# A helical minibinder against bacterial 3-methylmercaptopropionyl-CoA ligase

The binder covers a patch of strands on bacterial 3-methylmercaptopropionyl-CoA ligase, where exposed aromatic and aliphatic side chains lie beside an acidic loop. The starting design, a 64-residue minibinder, meets this surface mainly through its first helix, with further contacts from its second and third.

Target sequence: MRLEVMDDEGRILARGERGEIVLRGGLVMAGYYNNEAATREASTFGWHHTGDIGVIDEDGFVYIVDRKKDMIIYGGFNVFPSEVEQVLWSHPAVQDCAVIGVPDGKWGEAVKAVVELKPGANATADELIHLAKDKLGGVKAPKSVDFIAALPRSPVGKVLKKTLREPYWAGRERKI

Starting binder: SSSRIARKARRAFRQFLRFRGPFSPEERAFGEAELEREIAARLRGEPVESPFAVLLAKVLASRQ

Predicted complex (target, then binder):
Amino acid sequence: MRLEVMDDEGRILARGERGEIVLRGGLVMAGYYNNEAATREASTFGWHHTGDIGVIDEDGFVYIVDRKKDMIIYGGFNVFPSEVEQVLWSHPAVQDCAVIGVPDGKWGEAVKAVVELKPGANATADELIHLAKDKLGGVKAPKSVDFIAALPRSPVGKVLKKTLREPYWAGRERKI
Amino acid sequence: SSSRIARKARRAFRQFLRFRGPFSPEERAFGEAELEREIAARLRGEPVESPFAVLLAKVLASRQ
């Protein structure tokens, strides 16, 4: 069994780089042989595309960091919500956040952060945008920040990004 | 360090459970057994397959 991370061009990425987790090997092929629909949707012979974004560390451990469907395509650049979220979590006023793609007439999608502040804490959208620009550069930084009293979560505590995106995408089709 | 390898393996497993959960008791038991096999193999310096790749493929295929 072989596990790698792959970019949108089908290239295998180096350790430490974010990309789609892909699998190859006899056990993977046997599982997909029994599920024709999933086999047909896997776009590359011998590689199963998991739909998860991950990173492989220097010891070969795999970490799943985003769902591919939550990845933001900003003017042809892939922006990974988890990378932006980690920076925003470093701000002392931030309790939690979720980074999503919203429609943009010029770029296709734009990066938006939805931020839950700690009780009694204050931060401005500009503070958070500048923090993200300092750490990640202008492409990855949010173009806008909204504040919310509580992020919507599943029963197991996972932030429901589809719920956050829905108002922006009503009547539109999201290409990812 | 042997404790570093075990910590990283368990961290990766906990992250997987959180990210892709909920899992059935059978799925968790399978994953825990594969995690302990991975830790033991790495501590002995032996080749190890990625048992989480097998679980991930089965879970993702079964849920689509």

All structures and outcomes described here come from computation, not from experiment. Each trial alters the template, meaning the best design so far, and every substitution is in the binder.

## The acidic loop and the adjoining strand

Trial 1 makes K8R in helix 1, where the lysine forms salt bridges with target Asp57, Glu58 and Asp59 and lies against Phe61. Predicted affinity decreases, and the binder can no longer be placed reliably. Since the charge is preserved, the site may suit lysine's compact tip better than a broad guanidinium group.

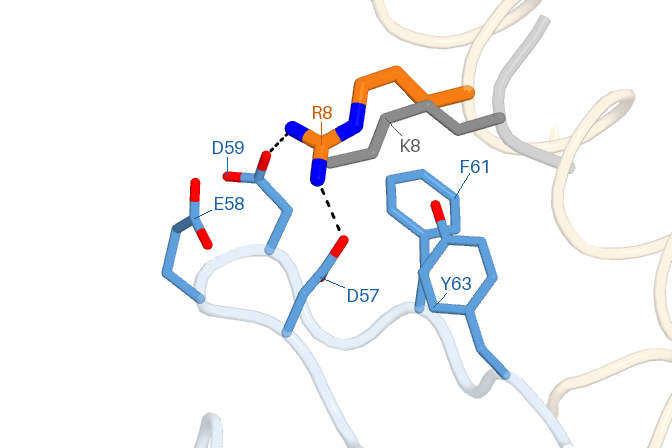
K8R beside target Asp57, Glu58, Asp59 and Phe61, with the old side chain gray, the new one orange and target residues blue. Only one of the repeated predictions is pictured each time, with dashes for its possible hydrogen bonds; the text follows the consensus of the predictions, so the two can differ.

In helix 2, binder Arg42 hydrogen-bonds to the backbone of target Asp59 and rests on Phe61. Trial 2 tests R42F, which is computed to be unfavorable. No dependable complex emerges, possibly because a phenyl ring cannot supply that hydrogen bond.

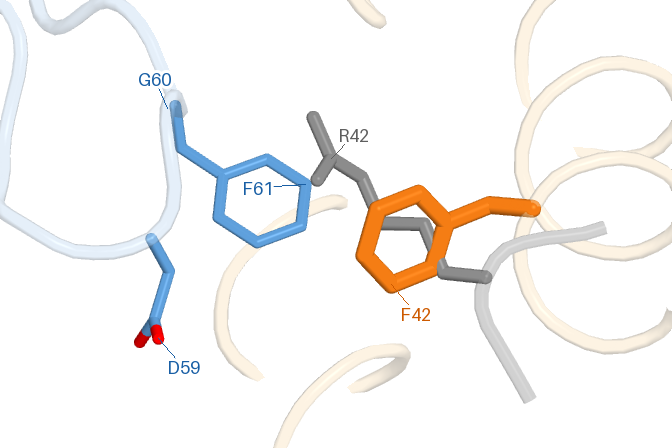
R42F near target Asp59, Gly60 and Phe61.

Trial 3 introduces F19R late in helix 1. The phenylalanine covers target Ile64, Val65, Asp66 and Arg67, and its backbone hydrogen-bonds to Lys158. The calculation disfavors the substitution and leaves the binding mode uncertain. Trading a nonpolar ring for a positive charge near target Arg67 may be costly.

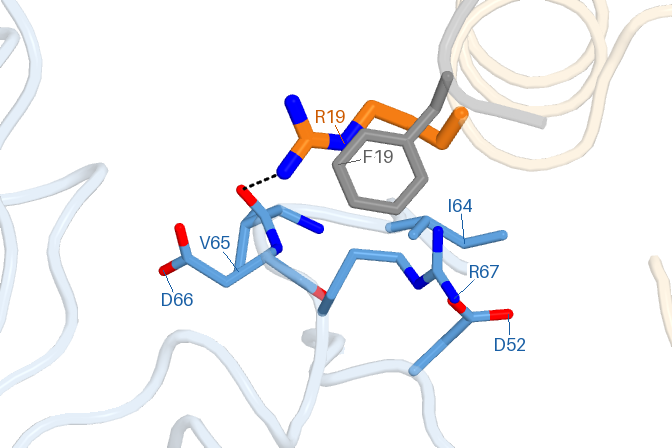
F19R with target Asp52 and Ile64 through Arg67.

Trial 4 makes R42K, replacing the arginine that touches target Phe61 and the Asp59 backbone. Predicted affinity increases greatly, and this design becomes the template. Lysine keeps both interactions, while binder Phe52 takes over from Leu56 against target Thr50. The slimmer side chain may let the helices settle better, though the contacts alone do not explain so large a gain.

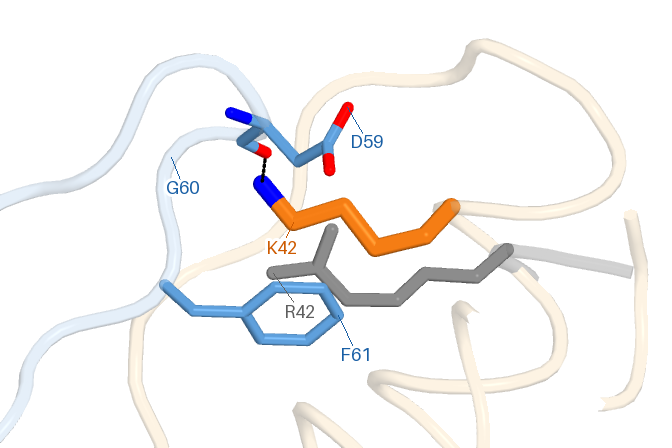
R42K beside target Asp59, Gly60 and Phe61.

## The face beneath helix 1

Trial 5 combines R20L and E38L. Binder Arg20 forms a salt bridge with target Asp52 and a hydrogen bond to the Thr50 backbone, close to the like charge of Arg67; binder Glu38 leans on target Phe61. The pair is strongly disfavored by the calculation. Leu20 meets target Ile64, Leu38 only grazes Phe61, and the binder shifts, costing its Phe52 several contacts. Losing Arg20's polar bonds is a plausible cause, but neither substitution is tested alone.

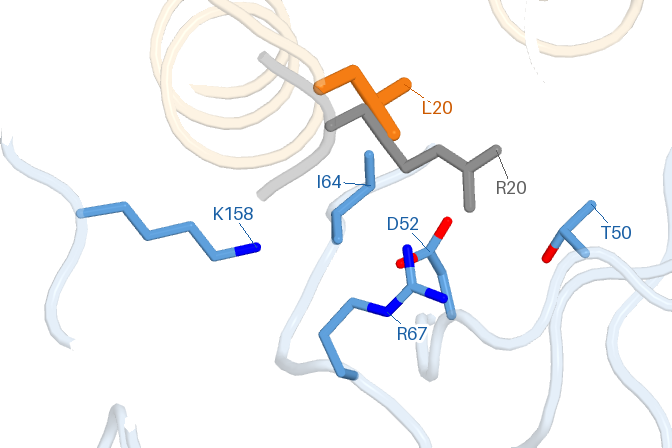
R20L among target Thr50, Asp52, Ile64 and Arg67.

Binder Ala12 sits against target Tyr63, and trial 6 removes its methyl group with A12G. Predicted affinity is essentially unchanged, so the template keeps alanine. Glycine skims target Val62 and Tyr63, and binder Leu56 regains target Thr50. The methyl group itself appears to contribute little.

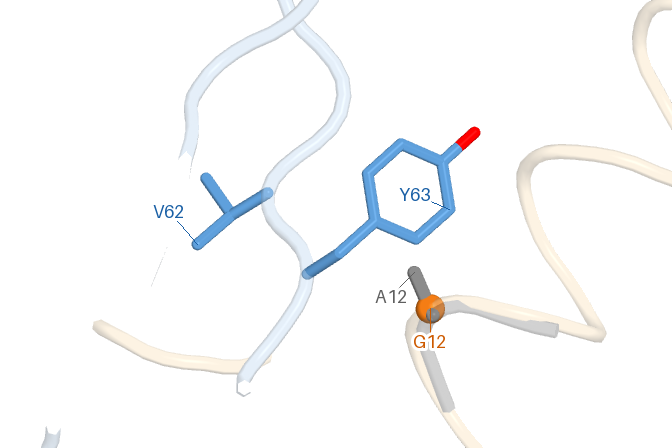
A12G opposite target Val62 and Tyr63.

Trial 7 pairs K8Y with R11F, replacing the lysine that engages the acidic loop and an arginine lying on target Tyr63. Predicted affinity decreases sharply, with no credible placement of the binder. Two positive charges disappear beside an acidic surface, which probably matters, although the two effects cannot be separated.

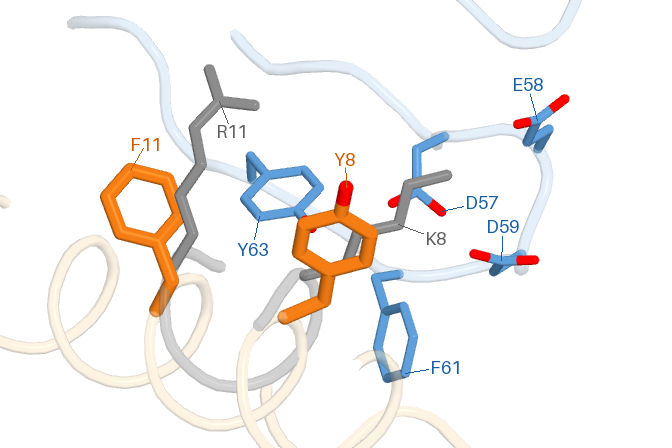
K8Y and R11F with target Asp57, Glu58, Asp59, Phe61 and Tyr63.

In trial 8, I5W enlarges a helix 1 residue that touches target Asp59 and Phe61. The change is computed to be highly unfavorable. The complex is too uncertain to interpret, but an indole may simply be too large here.

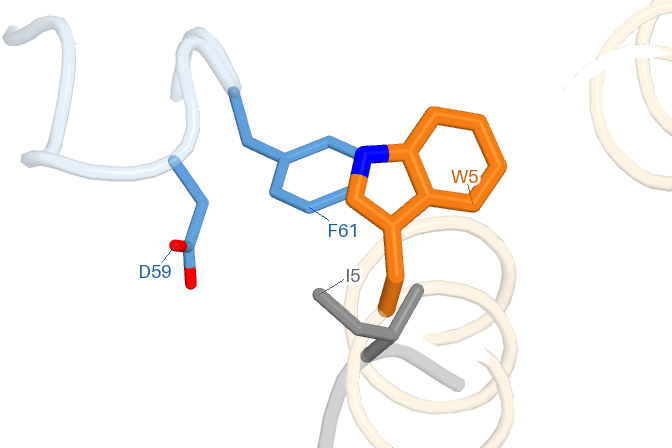
I5W next to target Asp59 and Phe61.

Trial 9 repeats F19R on the template carrying Lys42, where Phe19 spans target Ile64 to Asp66. Predicted affinity again decreases. Arginine hydrogen-bonds to the Ile64 backbone and touches Ile64 and Val65, but the links to target Asp66 and Lys158 are gone. The new bond apparently does not repay the loss of nonpolar coverage.

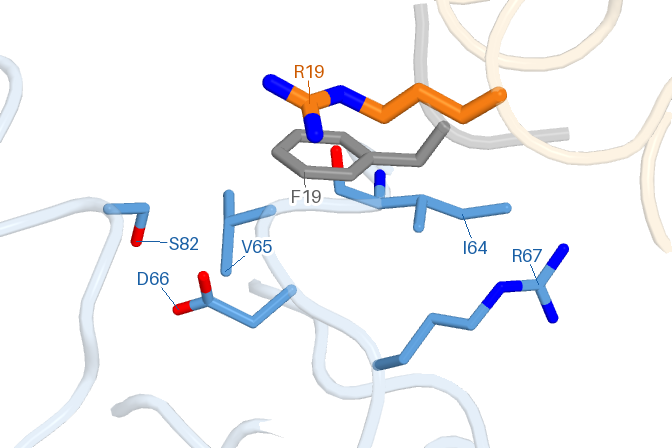
F19R with target Ile64 through Arg67 and Ser82.

## Around target Asp52 and Tyr63

From helix 3, binder Phe52 contacts target Leu3, Ile21, Thr50, Asp52 and Ile64. Trial 10 makes F52L, which the calculation disfavors. Leucine reaches only target Val62, and binder Arg20 loses its bond to the target's Thr50 backbone. This site seems to need the reach of an aromatic ring.

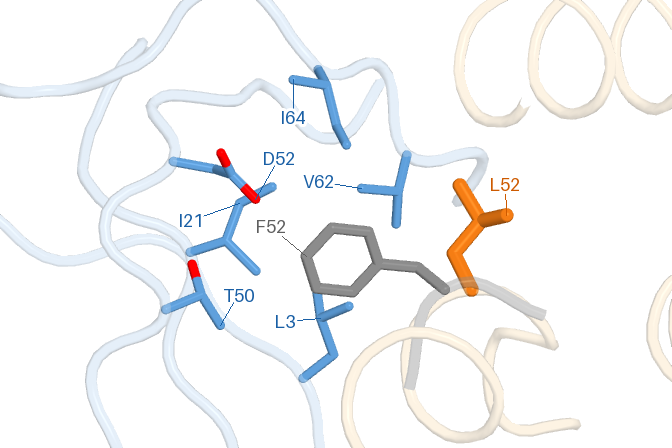
F52L among target Leu3, Ile21, Thr50, Asp52, Val62 and Ile64.

Trial 11 applies A12F to the alanine facing target Tyr63. There is a large decrease in predicted affinity, and no trustworthy bound arrangement. Helix 1 probably runs too close to the strand to admit a ring.

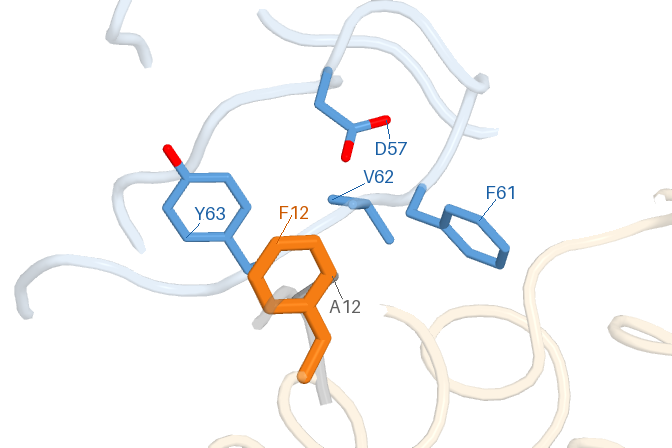
A12F near target Phe61, Val62 and Tyr63.

Trial 12 puts a charge at the same contact with target Tyr63, through A12E. This too is computed to be very unfavorable. Glutamate still touches Tyr63, but the binder moves, and its Lys8 loses target Glu58, Asp59 and Phe61. Taken with the glycine and phenylalanine results, this suggests a size limit, perhaps compounded by repulsion from the acidic loop.

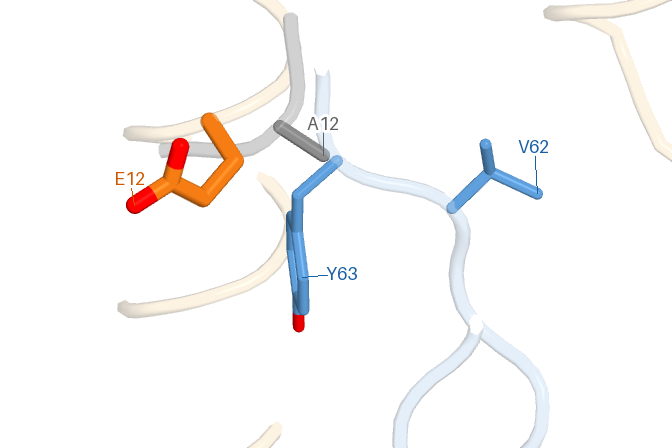
A12E opposite target Val62 and Tyr63.

Trial 13 tests R20Y at the arginine bonded to target Asp52 and the Thr50 backbone. The calculation finds it about neutral, and the template stands. Tyrosine hydrogen-bonds to Asp52 and lies against Ile64, so an uncharged donor with some nonpolar surface may be able to stand in for the salt bridge.

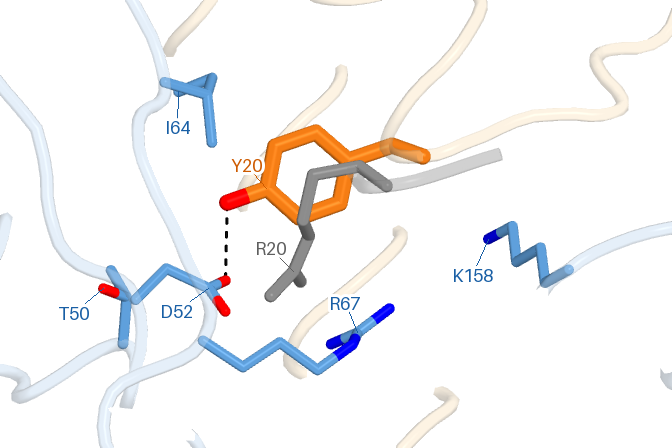
R20Y among target Thr50, Asp52, Ile64 and Arg67.

## The rim and target Phe61

Trial 14 combines A53F and A57W in helix 3, where the alanines touch target Met1 and Leu27, respectively. Predicted affinity decreases. Both rings reach target Leu23, with Phe53 adding Val28 and Trp57 adding Met29, while binder Phe52 loses target Thr50. Extra bulk at the rim may disturb the fit nearer the center.

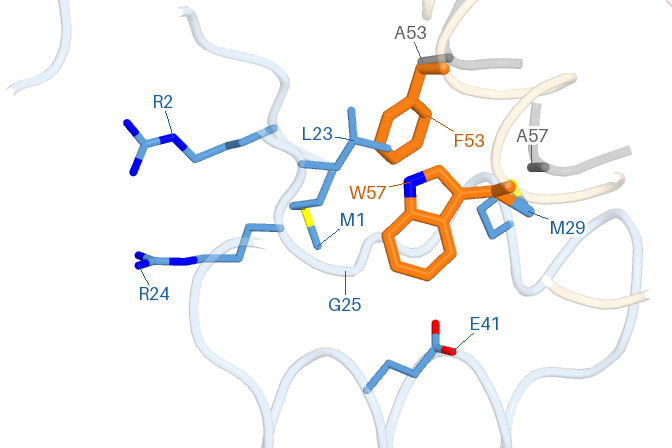
A53F and A57W near target Met1, Leu23 and Met29.

Trial 15 makes R18I and V54F. Binder Arg18 forms a salt bridge with target Glu85 and rests on Trp89, whereas binder Val54 has no consistent partner. The combination is computed to be unfavorable. Ile18 makes no lasting contact, and Phe54 finds target Leu27, which may be too little to offset the arginine's lost interactions.

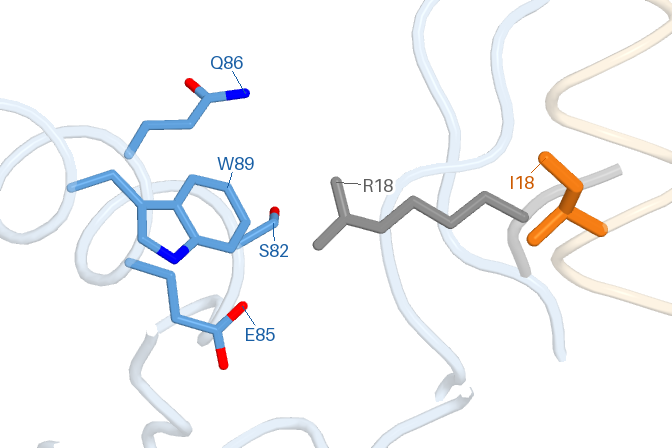
R18I facing target Ser82, Glu85, Gln86 and Trp89.

Binder Ala9 lies on target Phe61, and trial 16 gives it a branched side chain with A9I. The calculation strongly disfavors this and yields no convincing complex. Crowding between helix 1 and the ring is the likely reason.

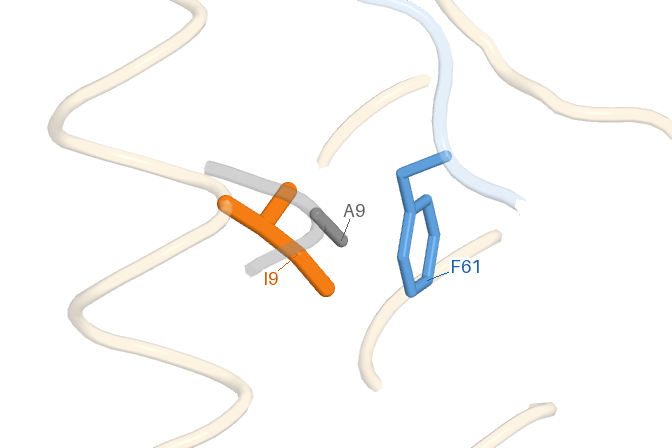
A9I beside target Phe61.

## The sites flanking target Ile64

Trial 17 joins F19I, at the ring covering target Ile64 to Asp66, with V54R, at a valine lacking any stable contact. Predicted affinity increases, and both substitutions enter the template. Ile19 spans target Ile64 through Arg67, while Arg54 only brushes Leu27. Binder Arg20 gains contact with target Ile64 and Arg67, and binder Pro22 with target Lys158. A compact hydrophobe may let the end of helix 1 sit closer, but the gain belongs to the pair.

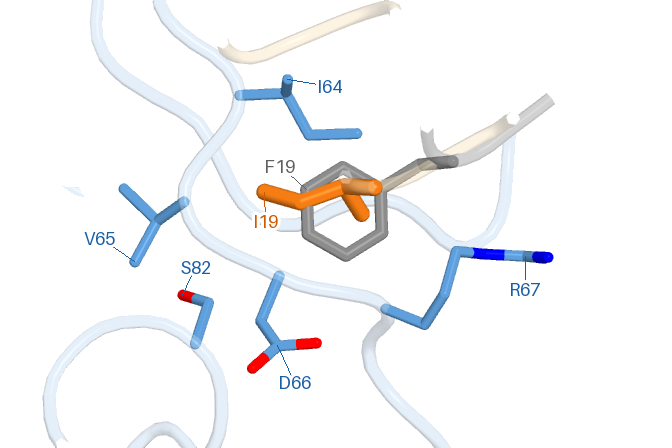
F19I with target Ile64 through Arg67 and Ser82.

Trial 18, F52Y, adds a hydroxyl to the ring that contacts target Leu3, Ile21, Thr50, Asp52 and Ile64. It is favored by the calculation and carried into the template. Tyrosine keeps the nonpolar partners, adds target Val62, and hydrogen-bonds to Thr50 and Asp52. It appears to satisfy both the hydrophobic and polar parts of this site.

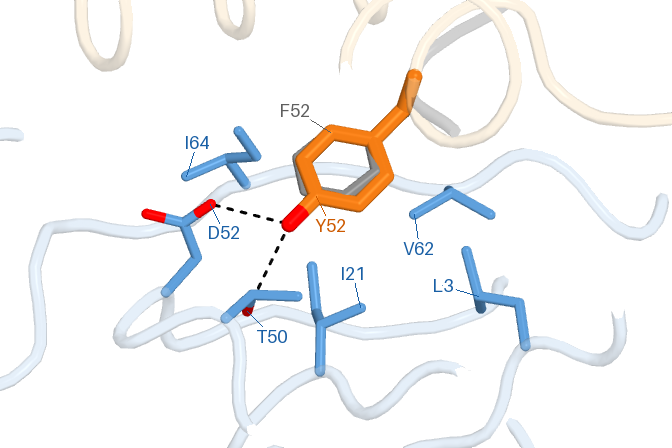
F52Y among target Leu3, Ile21, Thr50, Asp52, Val62 and Ile64.

In trial 19, I19W replaces the isoleucine lying along target Ile64 through Arg67. Predicted affinity decreases, so isoleucine stays. Tryptophan hydrogen-bonds to target Asp52 and, through its backbone, to Lys158, but leaves Val65. Binder Arg18, Arg20 and Tyr52 lose their packing against target Trp89, Arg67 and Asp52, respectively, suggesting that the indole unsettles its neighbors.

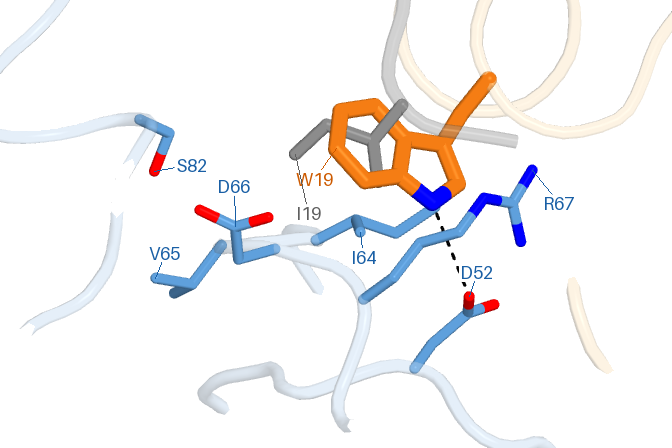
I19W with target Asp52 and Ile64 through Arg67.

## The interface as a whole

The best design carries F19I, R42K, F52Y and V54R, and its predicted affinity is far higher than that of the starting binder.

Final binder: SSSRIARKARRAFRQFLRIRGPFSPEERAFGEAELEREIAAKLRGEPVESPYARLLAKVLASRQ

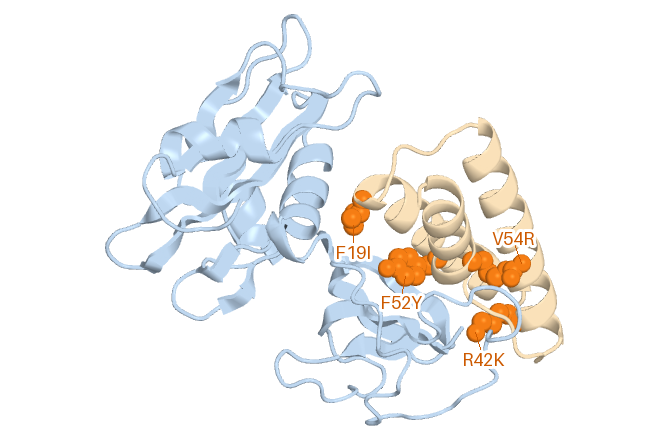
The final complex, with the target pale blue, the binder pale orange and side chains that differ from the start as orange spheres.

At the target's acidic loop and Phe61, the predictions favor lysines at binder positions 8 and 42, the first forming salt bridges and the second a hydrogen bond to the target backbone. Arginine is not equivalent at either. Where helix 1 crosses target Phe61 and Tyr63, they favor keeping binder Ile5, Ala9 and an alanine or glycine at position 12.

Around target Ile64, the calculation prefers a moderately sized hydrophobe at binder position 19, with isoleucine doing best in the company of Arg54. Position 20 accepts arginine or tyrosine, both able to bond to target Asp52, and position 52 does best with tyrosine, which combines ring contacts with hydrogen bonds. The predictions argue against added bulk at binder positions 5, 9 and 12, arginine or tryptophan at 19, leucine at 52, and new rim contacts that come at the expense of existing ones.